The target is a 2Fe-2S iron-sulfur cluster-binding protein from Gammaproteobacteria.

Target sequence: MAKVLFHRNNELVELITGDRLLSIDDIKSSLISFGCMRGTCGMCTINVFEGDENLSEMGERECNTLKKFGHCLKRTRLACQCSIKGDIVIEKL

Starting minibinder: QLPNSVYFKYKGYDIVLYWNVEKKKFSIHIANDEVEIEEPISFKEMEKLTKFFIKYHKKKGNKQMVKNLKRVLKVFKKIHQ

Predicted complex (target, then binder):
Amino acid sequence: MAKVLFHRNNELVELITGDRLLSIDDIKSSLISFGCMRGTCGMCTINVFEGDENLSEMGERECNTLKKFGHCLKRTRLACQCSIKGDIVIEKL
Amino acid sequence: QLPNSVYFKYKGYDIVLYWNVEKKKFSIHIANDEVEIEEPISFKEMEKLTKFFIKYHKKKGNKQMVKNLKRVLKVFKKIHQ
């Protein structure tokens, strides 16, 4: 199991290791806003406070999308493009 | 929604209207399973598109999307001056 702690309200969600963060939408849809799921719309942008090494690697499309919206590549991800490997602390942007 | 972008579905397409911060251009991204188009557009075109989609979403009763589109249009006007 991998724990997802939401920084703002300390809400905790548990996912199976290897799950996509998209699975959070089925648990509680208010936690992350999902949109196109193509890695292009920016709706699912999250800040990663802890555990960035516990997310799957950022692909070229995700990187370009974060850049085009002016987001810091060190601190943000597109949740729809992420799978989880271990515990993280995040918040929707 | 991001302050400089808005996303919605329209006739089976994923539509993003946004300000490209990196390239400093208003832009539209249109995609479905078969088609993907992303291109810069003028402020005049962006203003027309945003106003069109405000009317469209009003007719559909999508009150939150109307708010989002109006907010983003204000941001686009500030960027354009």
């Amino acid at each position: 199991m991998a724990k997802v702690l939401f920084h703002r309200n300390n809400e905790l969600v548990e996912l199976i290791t290897g799950d996509r963060l998209l699975s959070i939408d089925d648990i509680k849809s208010s936690l992350i806003s999902f949109g196109c799921m193509r890695g292009t719309c920016g709706m699912c942008t999250i800040n990663v406070f802890e555990g960035d090494e516990n997310l799957s690697e950022m692909g070229e499309r995700e990187c370009n999308t974060l850049k085009k919206f002016g987001h810091c590549l060190k601190r943000t991800r597109l949740a729809c493009q992420c799978s989880i490997k271990g515990d993280i602390v995040i918040e929707k942007l | 929604q991001l302050p400089n972008s808005v996303y919605f579905k329209y006739k089976g397409y994923d539509i993003v209207l946004y300000w490209n911060v990196e390239k400093k251009k208003f832009s539209i991204h249109i995609a479905n399973d078969e088609v993907e188009i992303e291109e810069p557009i003028s402020f005049k075109e962006m203003e027309k598109l945003t106003k069109f989609f405000i009317k469209y979403h009003k007719k559909k009763g999508n009150k939150q999307m109307v708010k989002n589109l109006k907010r983003v249009l204000k941001v686009f006007k500030k960027i354009h001056q």

All structures and binding effects described here are computed, not measured.

For V16M+Y18H, the predicted binding verdict is strongly unfavorable. In the reference, which is the best design so far, the binder's second strand sets V16 against target C41 and Y18 against target K68 and F69. The mutant has no reliable pose. A longer methionine may crowd the site, or a smaller, more polar histidine may cover F69 poorly, but the effects cannot be separated.

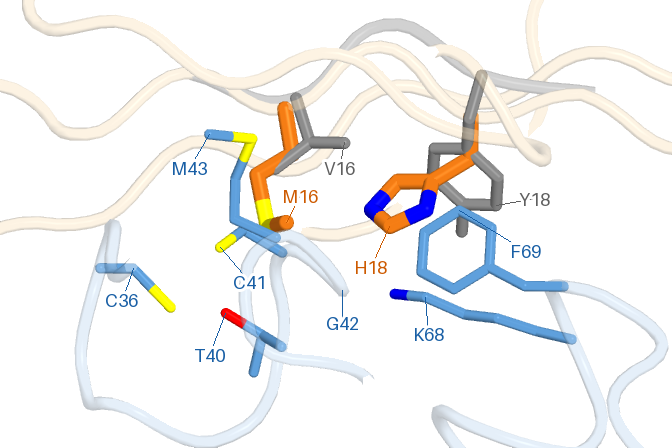
V16M+Y18H overlaid on the earlier pose near target C41, K68 and F69, with old side chains gray, new ones orange and target residues blue. These views use one predicted model apiece and draw its polar contacts as dashes; the discussion ignores those that don't recur across predictions.

The S5A mutant, set against the reference, is predicted to bind more strongly. Position 5, on the first strand, touches target F69 as either serine or alanine, and dropping the hydroxyl plausibly suits that aromatic ring. Elsewhere, binder A31 gains contact with target R38, while binder L2 loses target H71. S5A is carried forward.

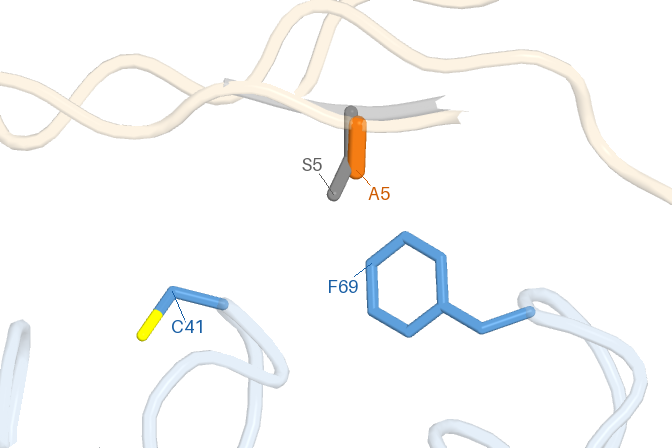
S5A with target C41 and F69.

Y13F leaves the binder about as sticky toward the target in the model. Neither ring makes steady target contact from this second-strand position, so the hydroxyl seems to matter little. The reference keeps Y13.

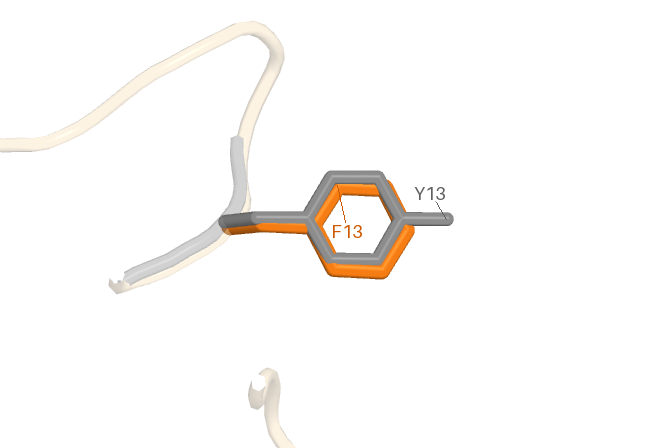
Y13F, with no target residue close enough to be drawn.

Looking at N20D, the computed verdict is neutral. Aspartate, like asparagine, rests against target K68 from the second strand, but its new charge yields no salt bridge. Binder A31 loses target R38 at no evident cost. The substitution is not kept.

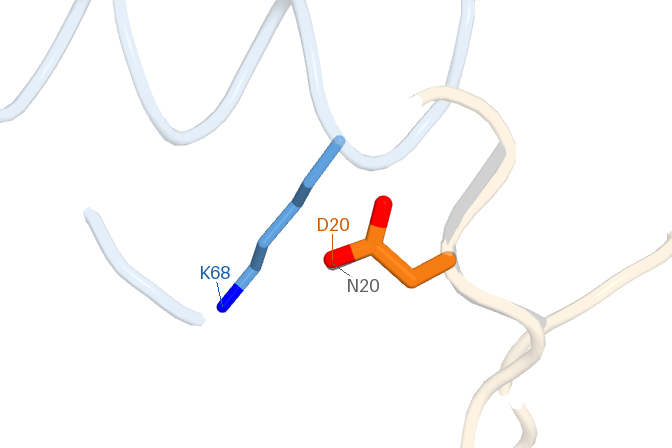
N20D beside target K68.

Compared with the reference, E38W is expected to be a far weaker binder. Binder E38, on the fourth strand, forms a salt bridge with target K68. Tryptophan removes the charge and adds a bulky ring, and no dependable pose remains. The lost ion pair is a likely cause, and E38 stays.

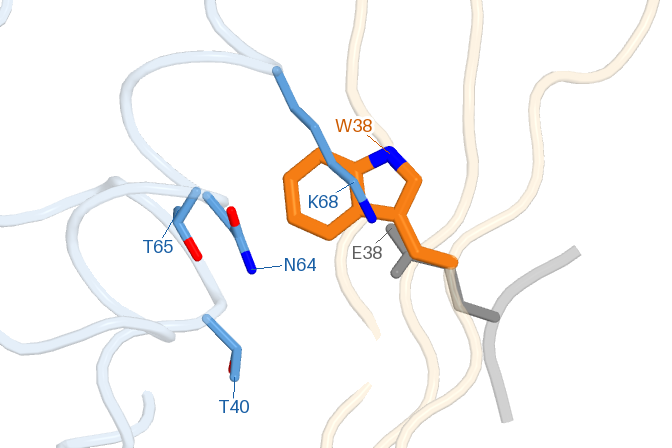
E38W with target T40, N64, T65 and K68.

L2S makes the binder stickier toward the target, by prediction. In the reference, this N-terminal loop leucine has no steady partner, whereas serine touches target F69. A small side chain may let the loop settle closer to the ring. L2S joins S5A in the reference.

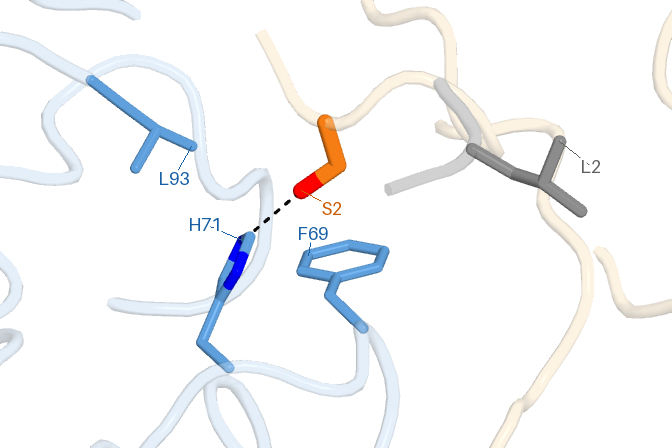
L2S near target F69, H71 and L93, with the old binder overlaid on the new pose.

With N20D on this updated reference, the predicted verdict is strongly unfavorable. Aspartate now loses the contact that N20 makes with target K68, and binder Q1 and A31 lose target M43 and R38, respectively. The same substitution was neutral alongside L2, so its effect appears to depend on the surrounding design, though the contacts do not show why. N20 is retained.

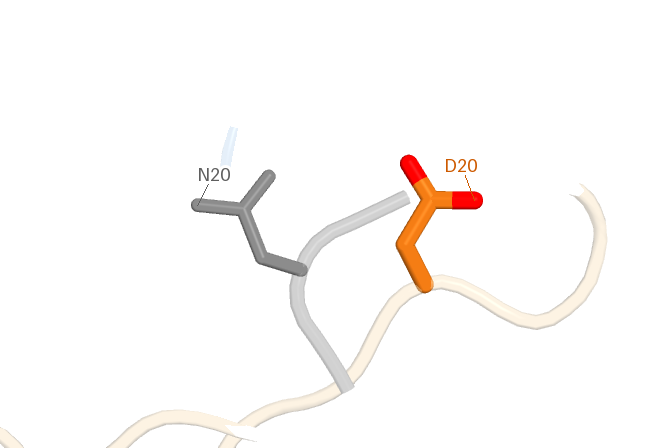
N20D with the old binder overlaid on the new pose and no target residue near enough to draw.

The V21L mutant is modelled as a much weaker binder than the reference. Binder V21, in the loop after the second strand, makes a backbone-to-backbone hydrogen bond with target K68 and lies against target F69 and G70. Leucine is also hydrophobic but branches farther from the backbone, a shape that may fit poorly here. With no trustworthy pose, that remains a guess, and V21 stays.

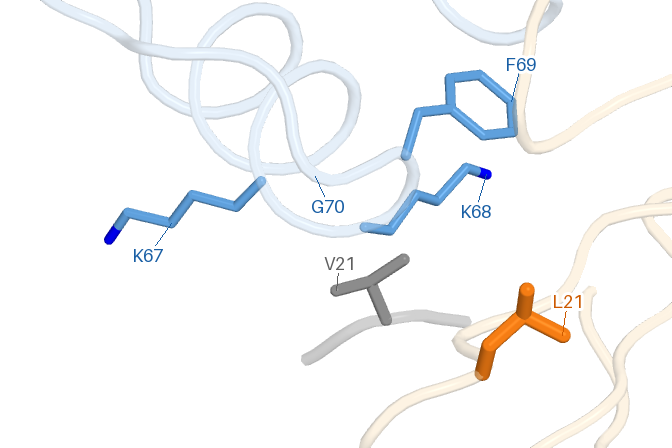
V21L overlaid on the earlier pose beside target K67, K68, F69 and G70.

D14W renders the binder far less sticky in the prediction. From the second strand, D14 touches target C36 and forms a salt bridge with target R38. The mutant cannot be placed with confidence, which suggests that this spot suits a compact acid better than a large neutral ring. D14 is kept.

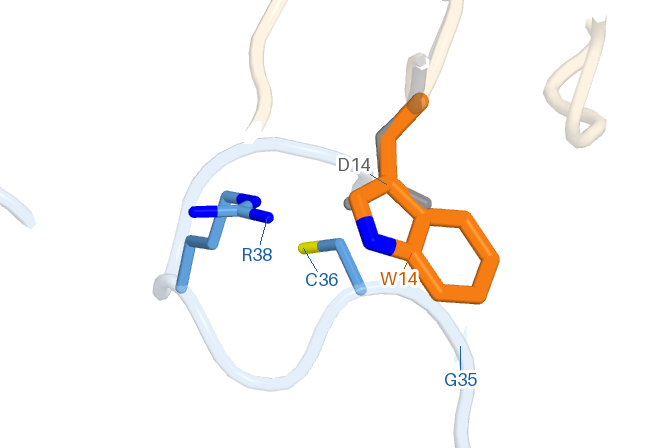
D14W overlaid on the earlier pose near target G35, C36 and R38.

For V21Y, the computed binding verdict is neutral. Tyrosine preserves the backbone hydrogen bond to target K68 and the contacts with F69 and G70, although binder A31 loses target R38. Since this larger side chain is tolerated, size alone cannot explain the leucine result. The reference keeps valine.

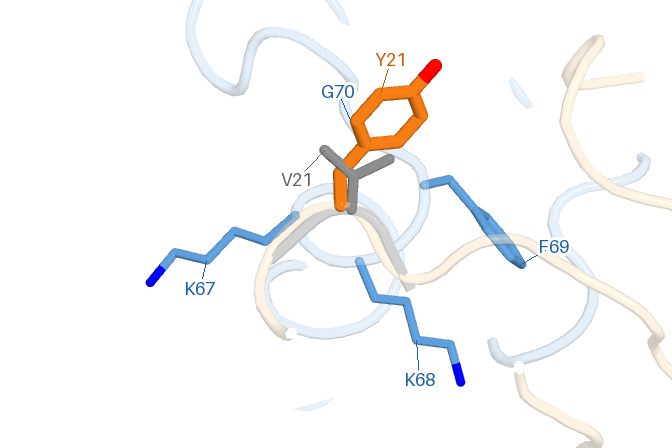
V21Y with target K67, K68, F69 and G70.

Set against the reference, S2E+E36R is predicted to bind far more weakly. Binder S2 touches target F69, and binder E36, on the fourth strand, forms a salt bridge with target R61. The mutant has no reliable pose. Arginine facing arginine is a plausible problem, but a glutamate beside F69 could also contribute. Neither substitution is adopted.

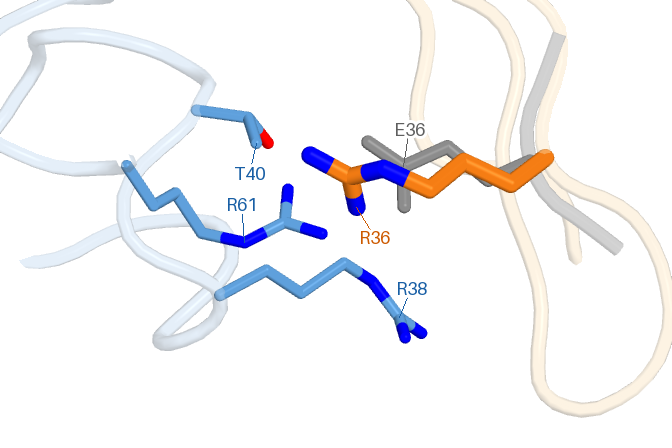
E36R overlaid on the earlier pose near target R38, T40 and R61.

E36V leaves the binder less sticky toward the target in the model. Valine cannot replace the salt bridge to target R61 and makes no steady target contact. Binder H29 gains a hydrogen bond to target T40, while binder A31 loses target R38. The new bond apparently does not make up for the missing ion pair, so E36 stays.

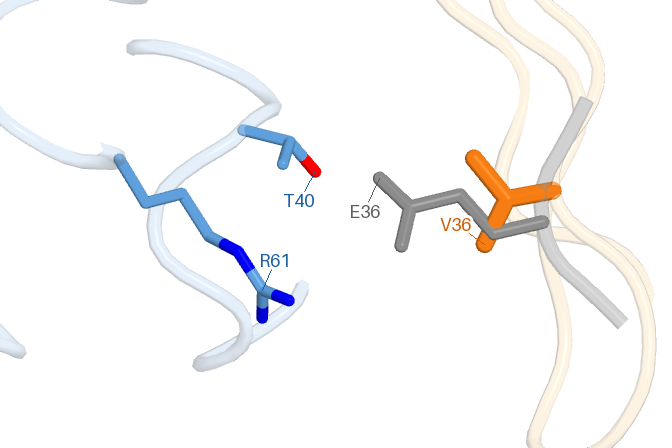
E36V with target T40 and R61.

Looking at A31E+H57F, the predicted verdict is favorable. On the third strand, A31 only touches target R38. Glutamate keeps that contact and adds a hydrogen bond to target T40 and a salt bridge with target R61, a good chemical match for this basic patch. Position 57, in the binder's helix, has no steady target contact as either residue. The contacts point to E31, but neither substitution is tested alone, and both enter the reference.

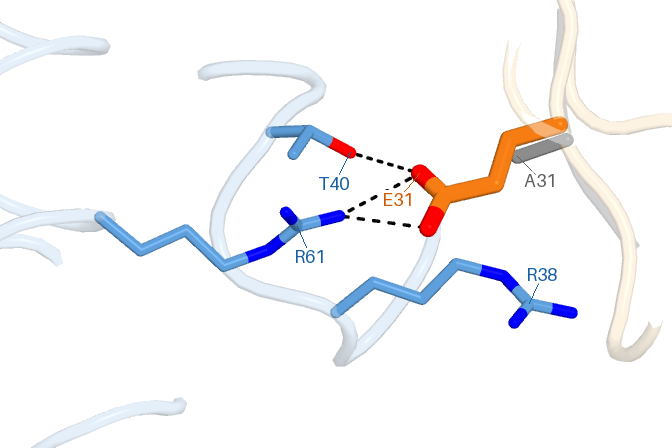
A31E with target R38, T40 and R61.

The S2T+E36K mutant is expected to bind much more weakly than the reference. Threonine keeps serine's contact with target F69 and adds hydrogen bonds to target H71 and the backbone of target G42. Lysine, however, replaces the salt bridge to target R61 with a like charge close by. Binder E31 gains a salt bridge with target R38, while binder N32 loses its backbone hydrogen bond to that arginine. Losing the acid at position 36 probably outweighs the gains, although T2 is never assessed alone. Neither is kept.

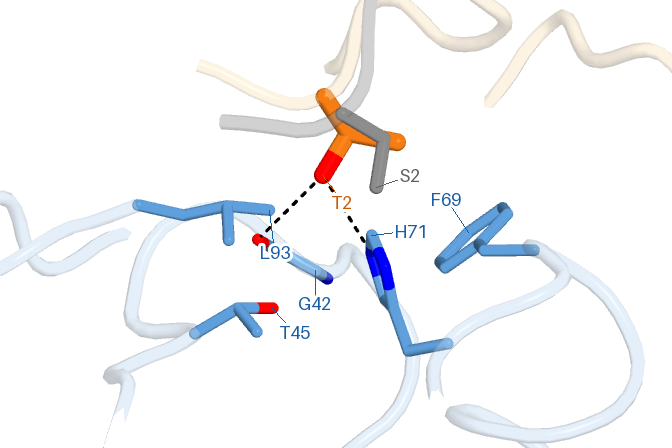
S2T with target G42, T45, F69, H71 and L93.

Q1Y+Y7H makes the binder far less sticky, according to the model. The N-terminal Q1 rests on target M43, whereas tyrosine only grazes G42, M43 and L93. On the first strand, Y7 spans target G35, C36, C41 and M43, and the smaller histidine keeps all but M43. Binder N20 also loses target K68. Both substitutions reduce coverage of the methionine, which may explain the drop, and both are discarded.

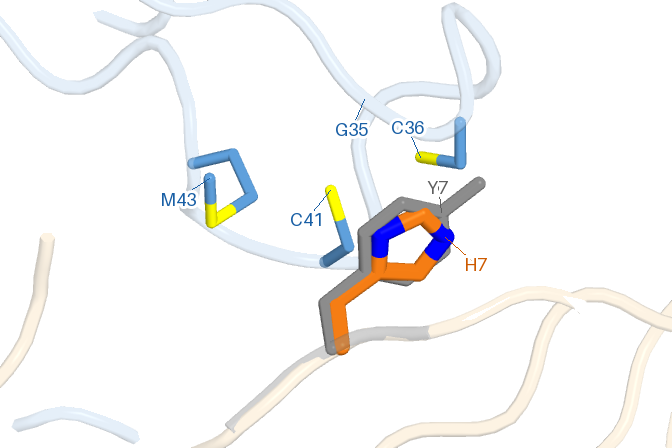
Y7H with target G35, C36, C41 and M43.

For E36L, the computed verdict is strongly unfavorable. Leucine offers no charge to pair with target R61, and the mutant has no dependable pose. Every mutant that removes this glutamate fares worse, consistent with a need for the salt bridge, though the contacts do not explain the steeper drop than with valine. E36 remains.

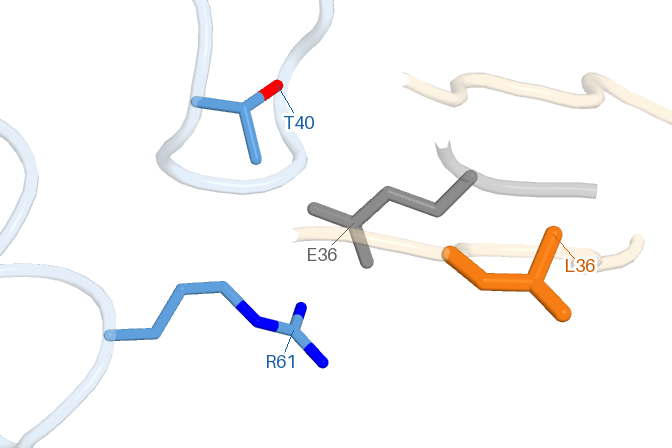
E36L with target T40 and R61.

Compared with the reference, Q1H is predicted to be a far weaker binder. Histidine touches target M43 just as glutamine does, so the contacts do not account for the loss. Q1 is retained.

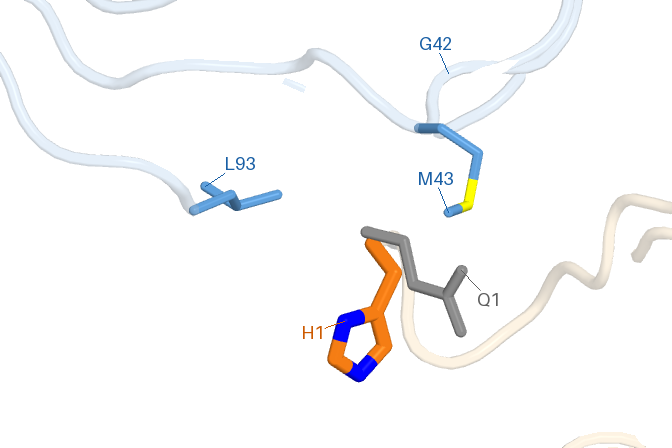
Q1H with target G42, M43 and L93.

E38D renders the binder far less sticky in the prediction. Aspartate keeps the negative charge that pairs with target K68 but is shorter by a methylene, and no reliable pose is found. Together with E38W, this suggests that the salt bridge needs both the charge and the reach of glutamate, which stays.

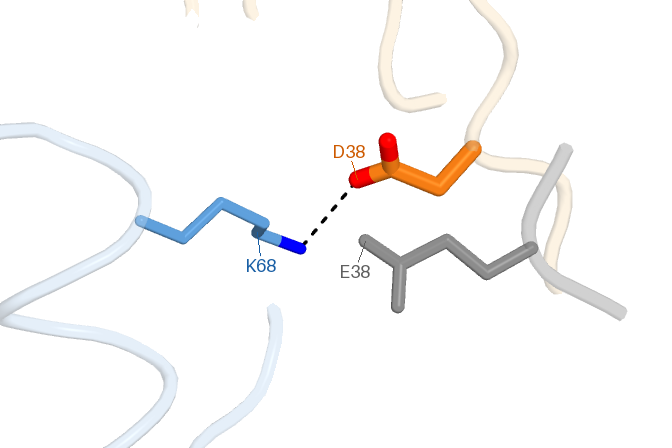
E38D beside target K68.

The best design overall carries L2S+S5A+A31E+H57F. It is predicted to bind far better than the starting minibinder, with a confidently modelled interface.

Final sequence: QSPNAVYFKYKGYDIVLYWNVEKKKFSIHIENDEVEIEEPISFKEMEKLTKFFIKYFKKKGNKQMVKNLKRVLKVFKKIHQ

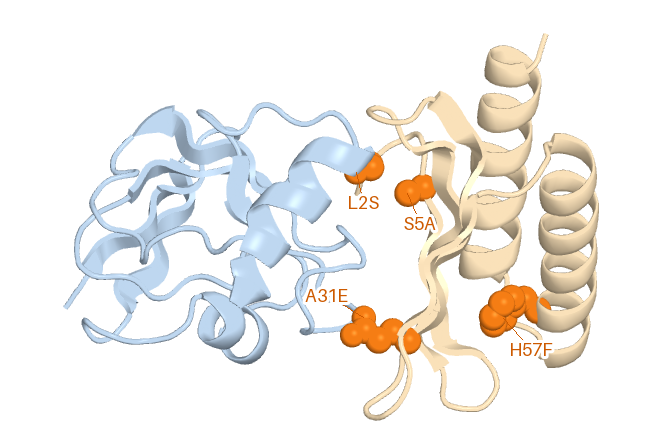
The final complex, with the target pale blue, the binder pale orange and side chains that differ from the start as orange spheres.

Against this target, the predictions favor acidic side chains facing its basic residues. Binder D14 and D33 pair with target R38, binder E31 and E36 with target R61, and binder E38 with target K68. Position 36 does best as glutamate among the residues tried, and position 38 appears to need glutamate's full length.

Around target F69, the predictions favor small residues at binder positions 2 and 5, alongside V16 and Y18. Position 21 accepts valine or tyrosine, both preserving the backbone hydrogen bond to target K68. Binder Y7 covers target G35, C36, C41 and M43, with binder Q1 also against M43, and both are best kept.

The substitutions to avoid, on these predictions, are basic or aliphatic residues at binder position 36, tryptophan at 14 or 38, aspartate at 38, leucine at 21 and histidine at 1. Aspartate at 20 is also unfavorable once S2 is present, so even a seemingly harmless substitution needs rechecking when the reference changes.